Student: The target is a SnoaL-like polyketide cyclase from Actinomycetes.

Target sequence: MPTPAEARRLVHHFTEAFNTGNLAHLDECIAEDYVQHNPDVPPGRAGLRGTVTRWRSFVTDLRVHADDVIAGEQRVVARLTVTGRQTGPLLGLPVTGRSFSLGIIDIWRIADGRFAEHWDEMDLLGLHRQLGLLPDRPESAR

Starting nanobody, numbered sequentially along the chain: QVQLVETGGGLVQPGGSLRLSCTASGFSSNYHLLTWYRQAPGKQRELVAVIYARLGIINYTDSVRGRFTISRDNTKNMVYLQMNSLKPEDTAVYYCNVGWNDSWGQGTQVTVSS

Predicted structure:
């Protein structure tokens, strides 16, 4: 069971990979065979390295802040805020140059002192609205 | 690396219909974010339609709402855009995208003129 201090250390490495571009942080916190449940992200530590590189390339002044870190039974949950200015085709979106603040909930399973498995939820609808790409009136899929 | 192939474009009269198809090949067969964009000559690429599949939410840009329908076929990794009641201002090259992919296919030309 991770201690609160251990959970914060792992999340710190995770966020610092995004904030600094030093991907060695991922070696400290991410298992090589990292199981990814976000189907839009490639599997493994290698997939996450690519994700970090892509976000840093497309977002100017990228900042990832952990607002809450919660340690549970072989689980870590982080409530993150991601900010920056969209200056490349992030998620394939047209370049807008607009600033955004994106809320994310990350959930990890811990094994052998590293994040071994990952789930997330992102406010992508809110992101699209902040970038001025869609009106405020969504509809449910059938 | 995701490879995207758009098909189904063509020349159509105002009021007509077209159905665009997109084949996405890559590391996943069940993307949670599926999009269509278009780019008219001399203009920036604009978002047309999006599926947030995990949330059960679909959204459209206002100019196509009620006329266009985005959908997918997970068994064939296909994304569709049904375009009804086409107008001359819908003339553009149409592009799809999936997931976090930051590359583009060649697109498919839609031309609406009498």
């Amino acid at each position: 069971m991770p201690t609160p201090a251990e959970a914060r250390r792992l999340v710190h490495h995770f966020t610092e990979a995004f904030n600094t571009g030093n991907l060695a942080h991922l070696d400290e916190c991410i298992a090589e065979d990292y199981v990814q449940h976000n189907p839009d992200v490639p599997p493994g530590r290698a997939g996450l390295r690519g994700t970090v590189t892509r976000w840093r390339s497309f977002v100017t002044d990228l900042r990832v802040h952990a607002d809450d870190v919660i340690a549970g039974e072989q689980r870590v949950v982080a409530r993150l805020t991601v900010t920056g200015r969209q200056t490349g085709p992030l998620l394939g979106l047209p370049v807008t140059g607009r600033s955004f603040s994106l809320g994310i909930i990350d959930i990890w399973r811990i094994a052998d002192g590293r994040f071994a498995e990952h789930w997330d939820e992102m406010d992508l609808l809110g992101l699209h609205r902040q970038l001025g790409l869609l009106p405020d009136r969504p509809e449910s899929a059938r | 690396q995701v490879q995207l192939v758009e098909t189904g474009g063509g020349l159509v009269q105002p009021g007509g219909s077209l159905r665009l198809s997109c084949t996405a090949s890559g590391f996943s067969s069940n993307y949670h974010l599926l999009t269509w964009y278009r780019q008219a000559p001399g203009k920036q690429r604009e978002l047309v339609a999006v599926i947030y599949a995990r949330l059960g939410i679909i959204n459209y840009t206002d100019s196509v709402r009620g006329r266009f329908t985005i959908s997918r076929d997970n068994t064939k990794n296909m994304v569709y855009l049904q375009m009804n009641s086409l107008k001359p201002e819908d003339t553009a090259v149409y592009y799809c995208n999936v997931g976090w992919n930051d590359s583009w296919g060649q697109g498919t030309q839609v031309t609406v003129s009498s």

All structures and binding effects here are computed rather than measured.

Should I prioritize Y31->H/H32->R/D102->E when choosing which binders to make?

Tutor: Yes, predicted binding rises greatly. The starting design has no reliable placement on the target, but this mutant does. In CDR1, H31 hydrogen-bonds to target D40, while R32 forms a salt bridge with target D120 and hydrogen-bonds to its backbone. In CDR3, E102 pairs with target R54 and rests against target F58. Complementary charges plausibly help, though no single change can take the credit. This becomes the parent sequence.

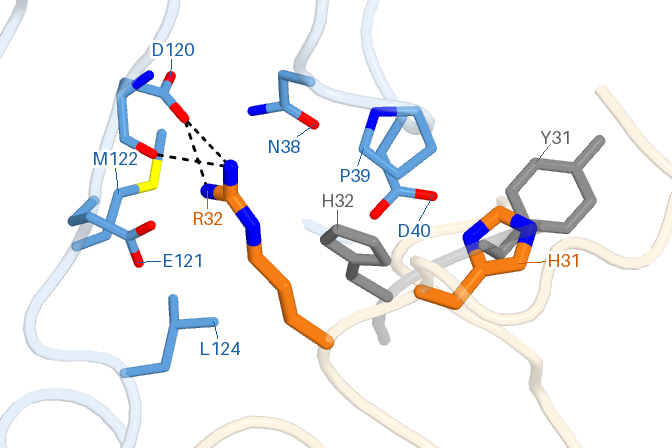
H32->R and Y31->H, with old side chains gray, new ones orange, and target residues including D40 and D120 blue. These views use one predicted model apiece and draw its polar contacts as dashes; the text goes by what most predictions agree on, which may be fewer bonds.

Student: Would N30->I/R32->H be a stronger or a weaker candidate?

Tutor: Much weaker, by prediction, with no convincing bound arrangement. In the parent, N30 lies against target P39 and R32 pairs with target D120. Histidine is shorter and mostly neutral, so it probably cannot maintain that salt bridge.

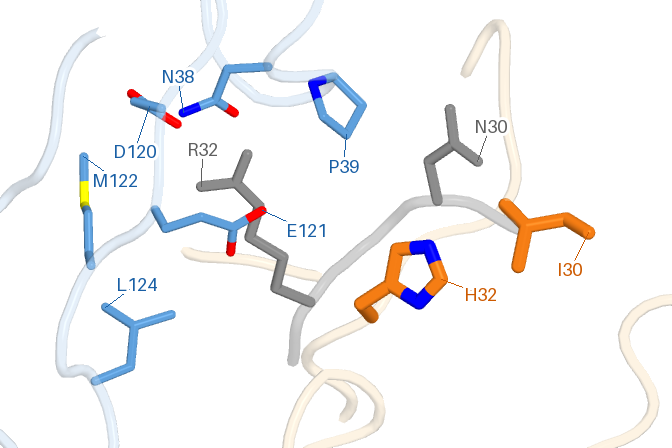
R32->H and N30->I, overlaid on the parent's pose near target P39 and D120.

Student: What is the expected affinity change for I58->T/W100->F?

Tutor: A predicted increase, making this the parent sequence. F100 keeps tryptophan's contacts with target D40, L91 and M122, including a backbone hydrogen bond to D40, and adds target L124. The smaller ring may fit this largely hydrophobic patch better, though the changes are not separated. The gain comes despite binder position 58 losing target E139 and A141, and binder Y52 losing target L134.

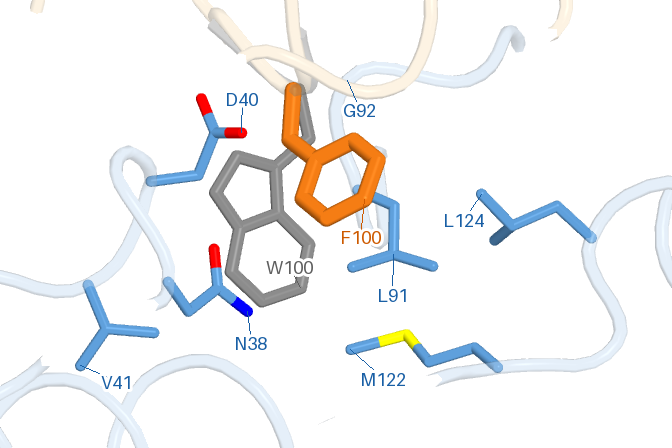
W100->F among target D40, L91, M122 and L124.

Student: Should I prioritize F100->Y/N101->S?

Tutor: No, computed binding falls sharply, and the placement becomes uncertain. Tyrosine adds a hydroxyl to the ring beside target L91 and M122, while serine shortens a residue that only grazes target G92. This mutant alone cannot tell us which matters.

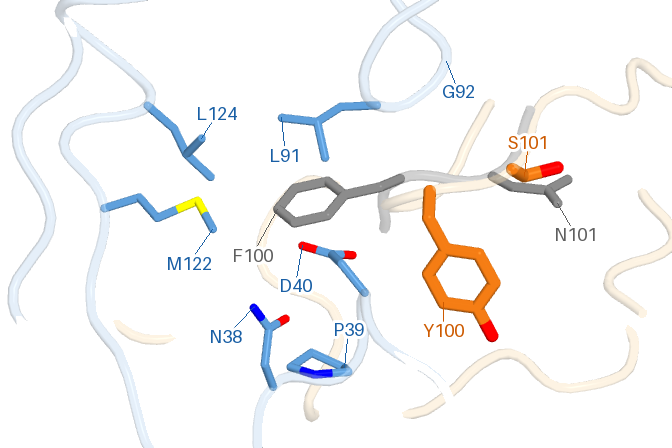
F100->Y and N101->S near target L91, G92 and M122.

Student: Is N30->L/H31->F stronger or weaker?

Tutor: Far weaker in the prediction, with no dependable pose. Both parent residues touch target P39, and H31 hydrogen-bonds to target D40. Phenylalanine keeps a ring but cannot make that bond, which may contribute.

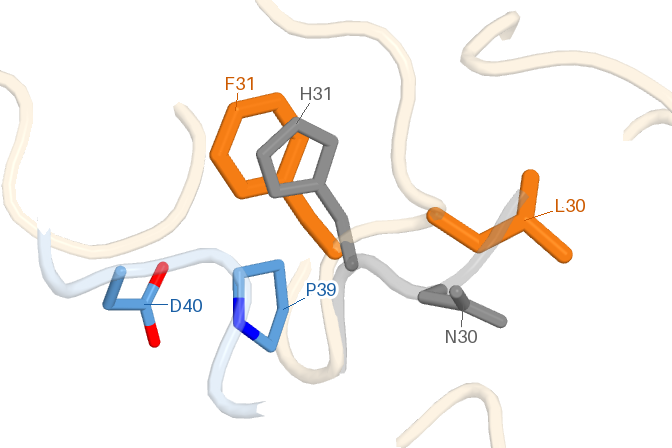
H31->F and N30->L beside target P39 and D40.

Student: What should happen to affinity with F100->M/N101->R?

Tutor: A large decrease is expected, and no clear complex emerges. A flexible chain replaces the ring lying against target L91, M122 and L124, and a bulky cation arrives beside target G92. Either could disturb the fit of CDR3.

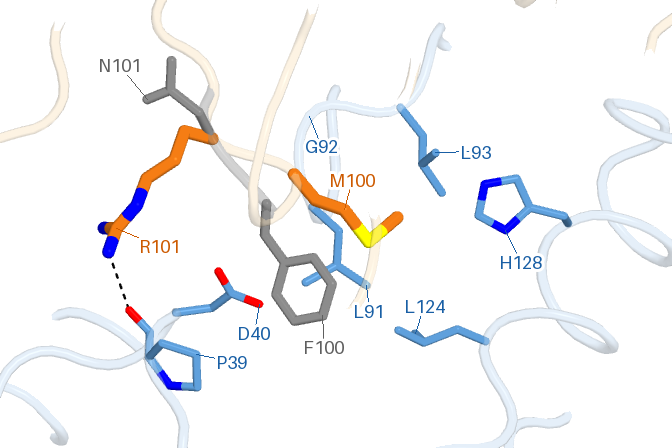
F100->M and N101->R near target L91, G92 and L124.

Student: Is S28->K/R54->T worth prioritizing?

Tutor: No, modelled binding drops steeply, leaving no reliable placement. The binder's own R54, in CDR2, forms a salt bridge with target E121 that threonine cannot make. Binder S28 only brushes target P39, but lysine there could also cost something.

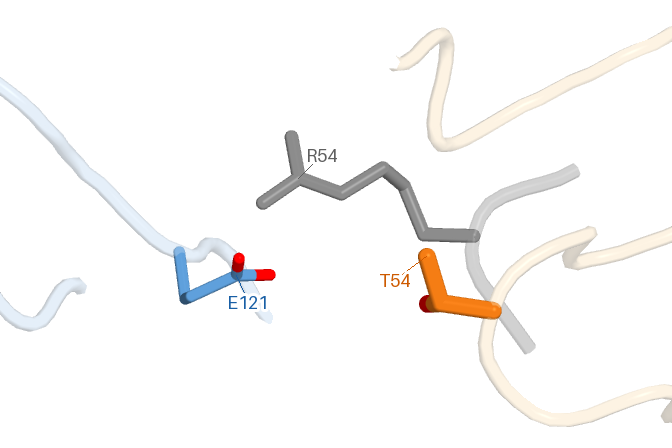
Binder R54->T beside target E121.

Student: Would N30->L/E102->R bind more strongly or more weakly?

Tutor: Much more weakly, the prediction suggests. L30 still touches target P39, but R102 puts a positive charge near target R54, where glutamate makes a salt bridge. Repulsion is a likely contributor. Binder H31 also loses its hydrogen bond to target D40.

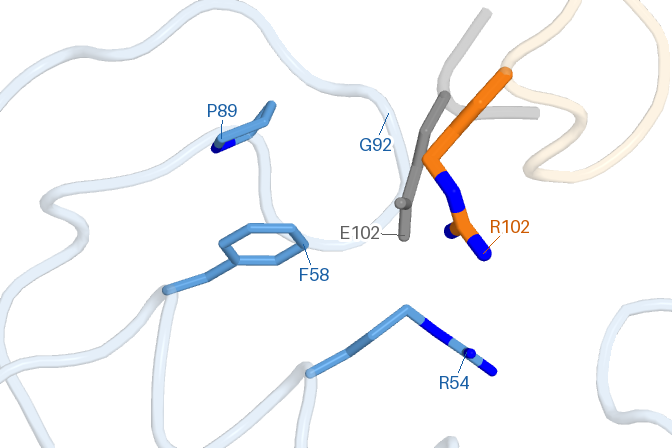
E102->R near target R54 and F58.

Student: What affinity change is expected for I57->T/F100->Y/N101->S?

Tutor: A large predicted decrease, although the mutant keeps a pose. Binder position 57 has no steady contact before or after, and S101 still grazes target G92. Y100 retains target D40, L91 and L124 but loses M122. Those modest differences do not readily explain the size of the drop.

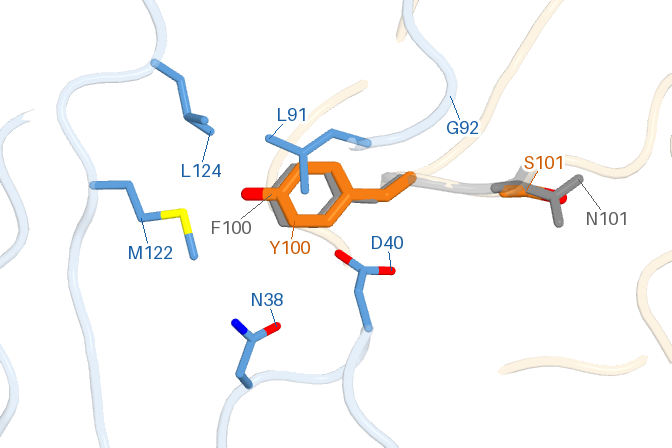
F100->Y and N101->S with target D40, L91, G92 and M122.

Student: Should G99->N/F100->Q be a priority?

Tutor: No, predicted binding falls heavily, with no settled arrangement. Glutamine offers a polar amide to target L91, M122 and L124, which probably suit a ring better. Replacing binder G99, at the edge of target D40, may also restrict the loop's shape.

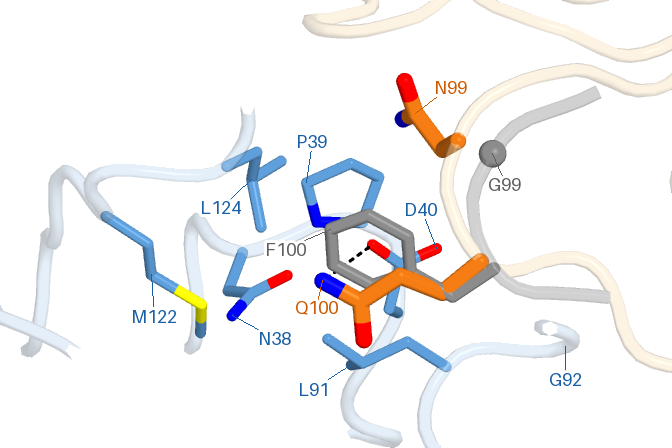
F100->Q and G99->N near target D40, L91 and M122.

Student: Is N30->Y/E102->M a stronger or a weaker candidate?

Tutor: Far weaker, as computed, and its position is uncertain. Methionine might still lie against target F58, but it cannot replace glutamate's salt bridge to target R54. Tyrosine also adds bulk beside target P39.

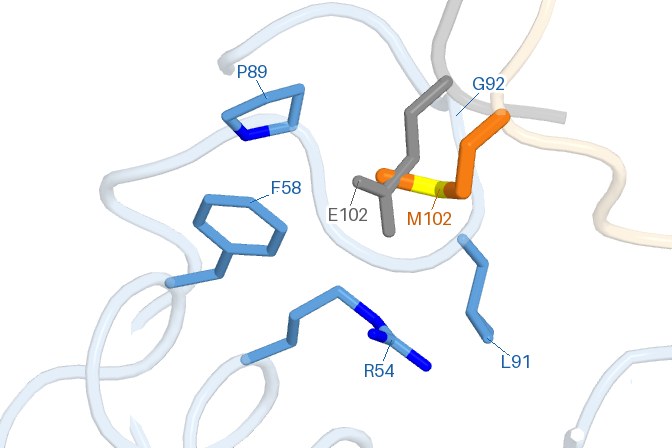
E102->M beside target R54 and F58.

Student: How is affinity expected to change with G99->T/N101->L?

Tutor: It is predicted to fall greatly, with no trustworthy pose. The parent residues only skim target D40 and G92, so lost contacts explain little. Glycine and asparagine both adopt backbone angles that other residues find difficult, and CDR3 may depend on that.

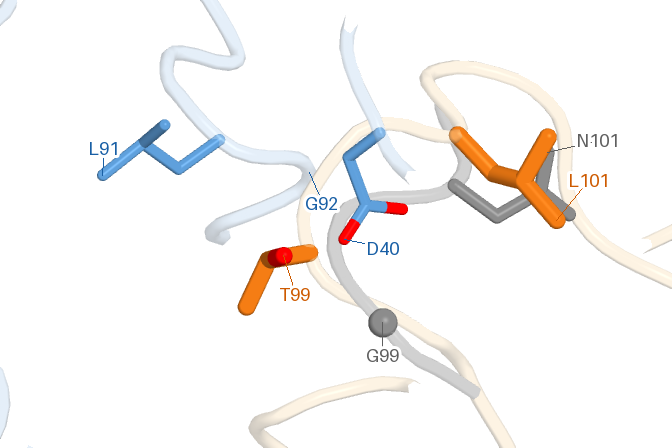
G99->T and N101->L, overlaid on the parent's pose near target D40, L91 and G92.

Student: Should I prioritize V50->I/Y52->G?

Tutor: No, modelled binding falls. I50 sits more closely against target H128 and L134, but G52 gives up tyrosine's contacts with target L124, L125 and H128, including a hydrogen bond to H128. That loss probably outweighs the gain. Elsewhere, binder F100 gains target H128 while binder L33 loses it. Binder H31 also loses its bond to target D40, and binder E102 its contact with target F58.

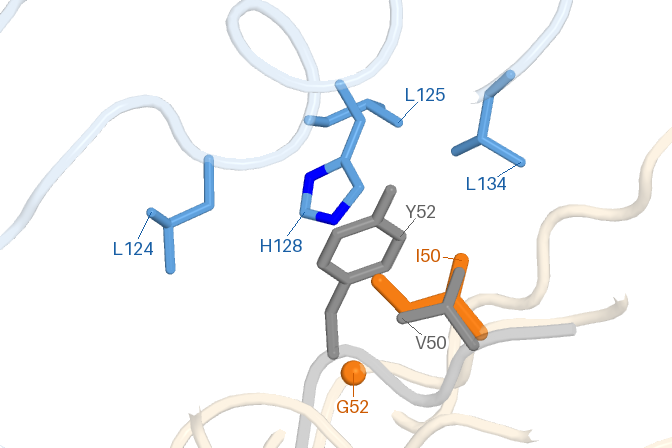
Y52->G and V50->I beside target L124, L125, H128 and L134.

Student: Would R54->P/N59->F/V98->F be stronger or weaker?

Tutor: Much weaker, by prediction, without a clear binding position. Proline removes the salt bridge to target E121 and constrains CDR2. Large rings also replace N59, which touches target L134, and V98, which hardly reaches target D40. Any of the three could contribute.

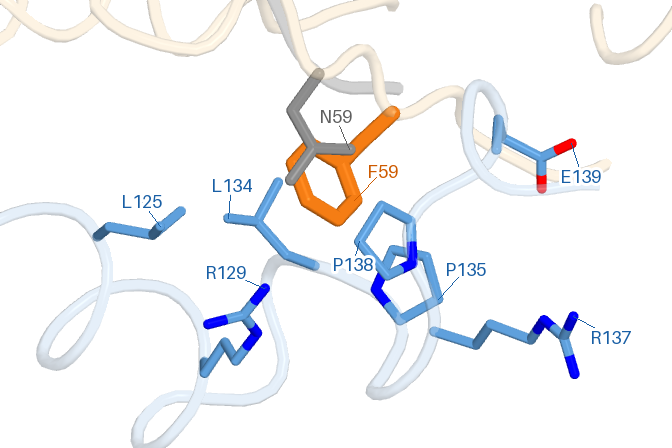
N59->F near target L134, P135 and R137.

Student: What is the expected affinity change for Y52->F/R54->Y/E102->Q?

Tutor: A steep computed decrease, with no reliable complex. Y52->F removes the hydroxyl from a residue that hydrogen-bonds to target H128, and the other changes remove the charges pairing with target E121 and target R54. Losing this polar chemistry together is probably costly.

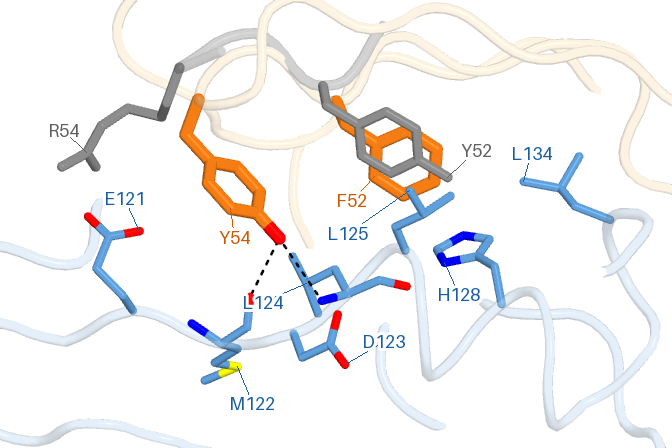
Binder Y52->F and R54->Y near target E121, L124 and H128.

Student: Does H31->P/R54->K deserve priority?

Tutor: No, predicted binding is far lower, and the pose is unresolved. Proline cannot supply histidine's hydrogen bond to target D40 and may distort CDR1. Lysine keeps a positive charge for target E121, but its own effect cannot be separated here.

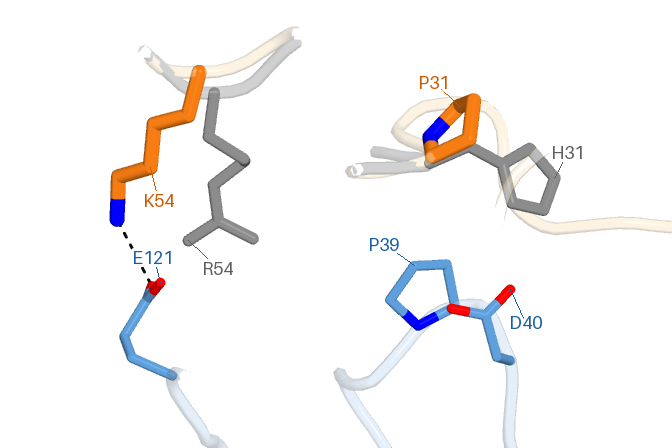
Binder H31->P and R54->K with target P39, D40 and E121.

Student: Is I57->T/F100->Y stronger or weaker?

Tutor: Stronger, according to the prediction, and it becomes the parent sequence. T57 has no steady target contact. Y100 hydrogen-bonds to target N38 and stays against target D40, L91 and M122, giving up target L124 and the backbone bond to D40. CDR1 adjusts too: H31 shifts its packing from target P39 to D40, while R32 gains contact with target N38 and a backbone hydrogen bond to target D40. Tyrosine plausibly suits a hydrophobic patch with a polar rim, though T57 may also contribute.

The earlier I57->T/F100->Y/N101->S mutant differs only by N101->S, so that change is very costly in this background.

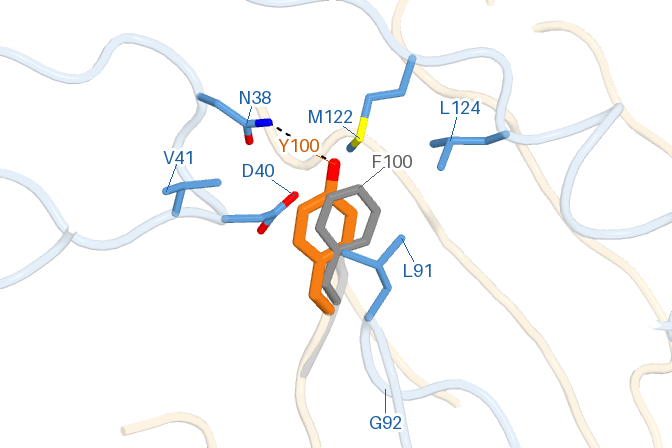
F100->Y among target N38, D40, L91 and M122.

Student: What affinity change should I expect from L33->E/Y52->W/R54->V?

Tutor: A large predicted decrease, with no convincing placement. Binder L33 and Y52 both lie against target L124 and H128. Glutamate brings charge to that mostly nonpolar surface, tryptophan may crowd it, and valine removes the salt bridge to target E121.

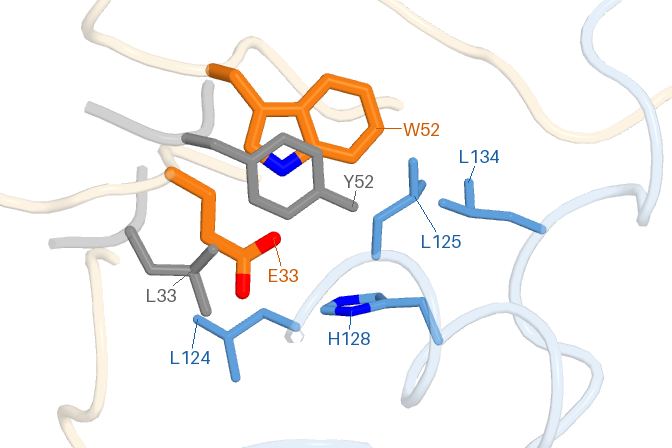
Y52->W and L33->E beside target L124, L125 and H128.

Student: Which design comes out best overall?

Tutor: The current parent, carrying Y31->H/H32->R/I57->T/I58->T/W100->Y/D102->E. It is predicted to bind far better than the start, with a confidently modelled interface.

Its sequence is: QVQLVETGGGLVQPGGSLRLSCTASGFSSNHRLLTWYRQAPGKQRELVAVIYARLGTTNYTDSVRGRFTISRDNTKNMVYLQMNSLKPEDTAVYYCNVGYNESWGQGTQVTVSS

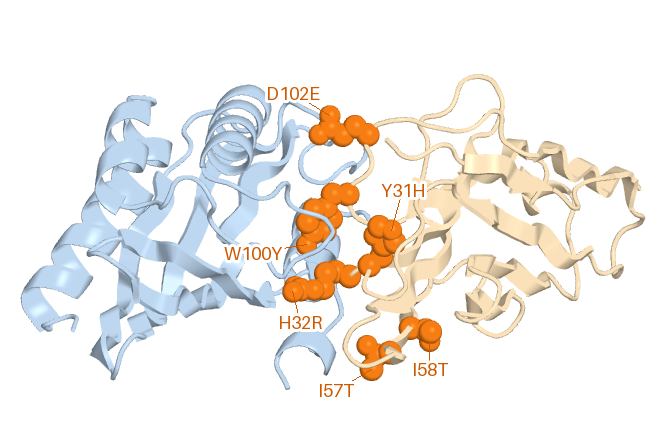
The whole final complex, with the target pale blue, the binder pale orange, and side chains that differ from the start as orange spheres.

Student: What does this target want from a binder?

Tutor: The predictions favor matched charges: binder R32 against target D120, binder R54 against target E121, and binder E102 against target R54. They also favor a hydrogen-bonding histidine at binder position 31 for target D40, and an aromatic ring at 100 against target L91 and M122. In the best design, that ring is a tyrosine that also bonds to target N38.

Binder L33 and Y52 supply nonpolar and aromatic surface for the target helix around L124 and H128, and binder N59 meets target L134. The framework adds Y37 against target P94, L47 against target L133 and L134, and D62 paired with target R137, though no mutant tests these.

The predictions argue against neutralizing or reversing the paired charges, removing the rings at binder positions 52 and 100, or replacing binder N30 or G99. Those warnings come from combined changes, so each is tentative. The clearest single lesson is to keep binder N101: although it hardly touches the target, even serine there greatly weakens predicted binding.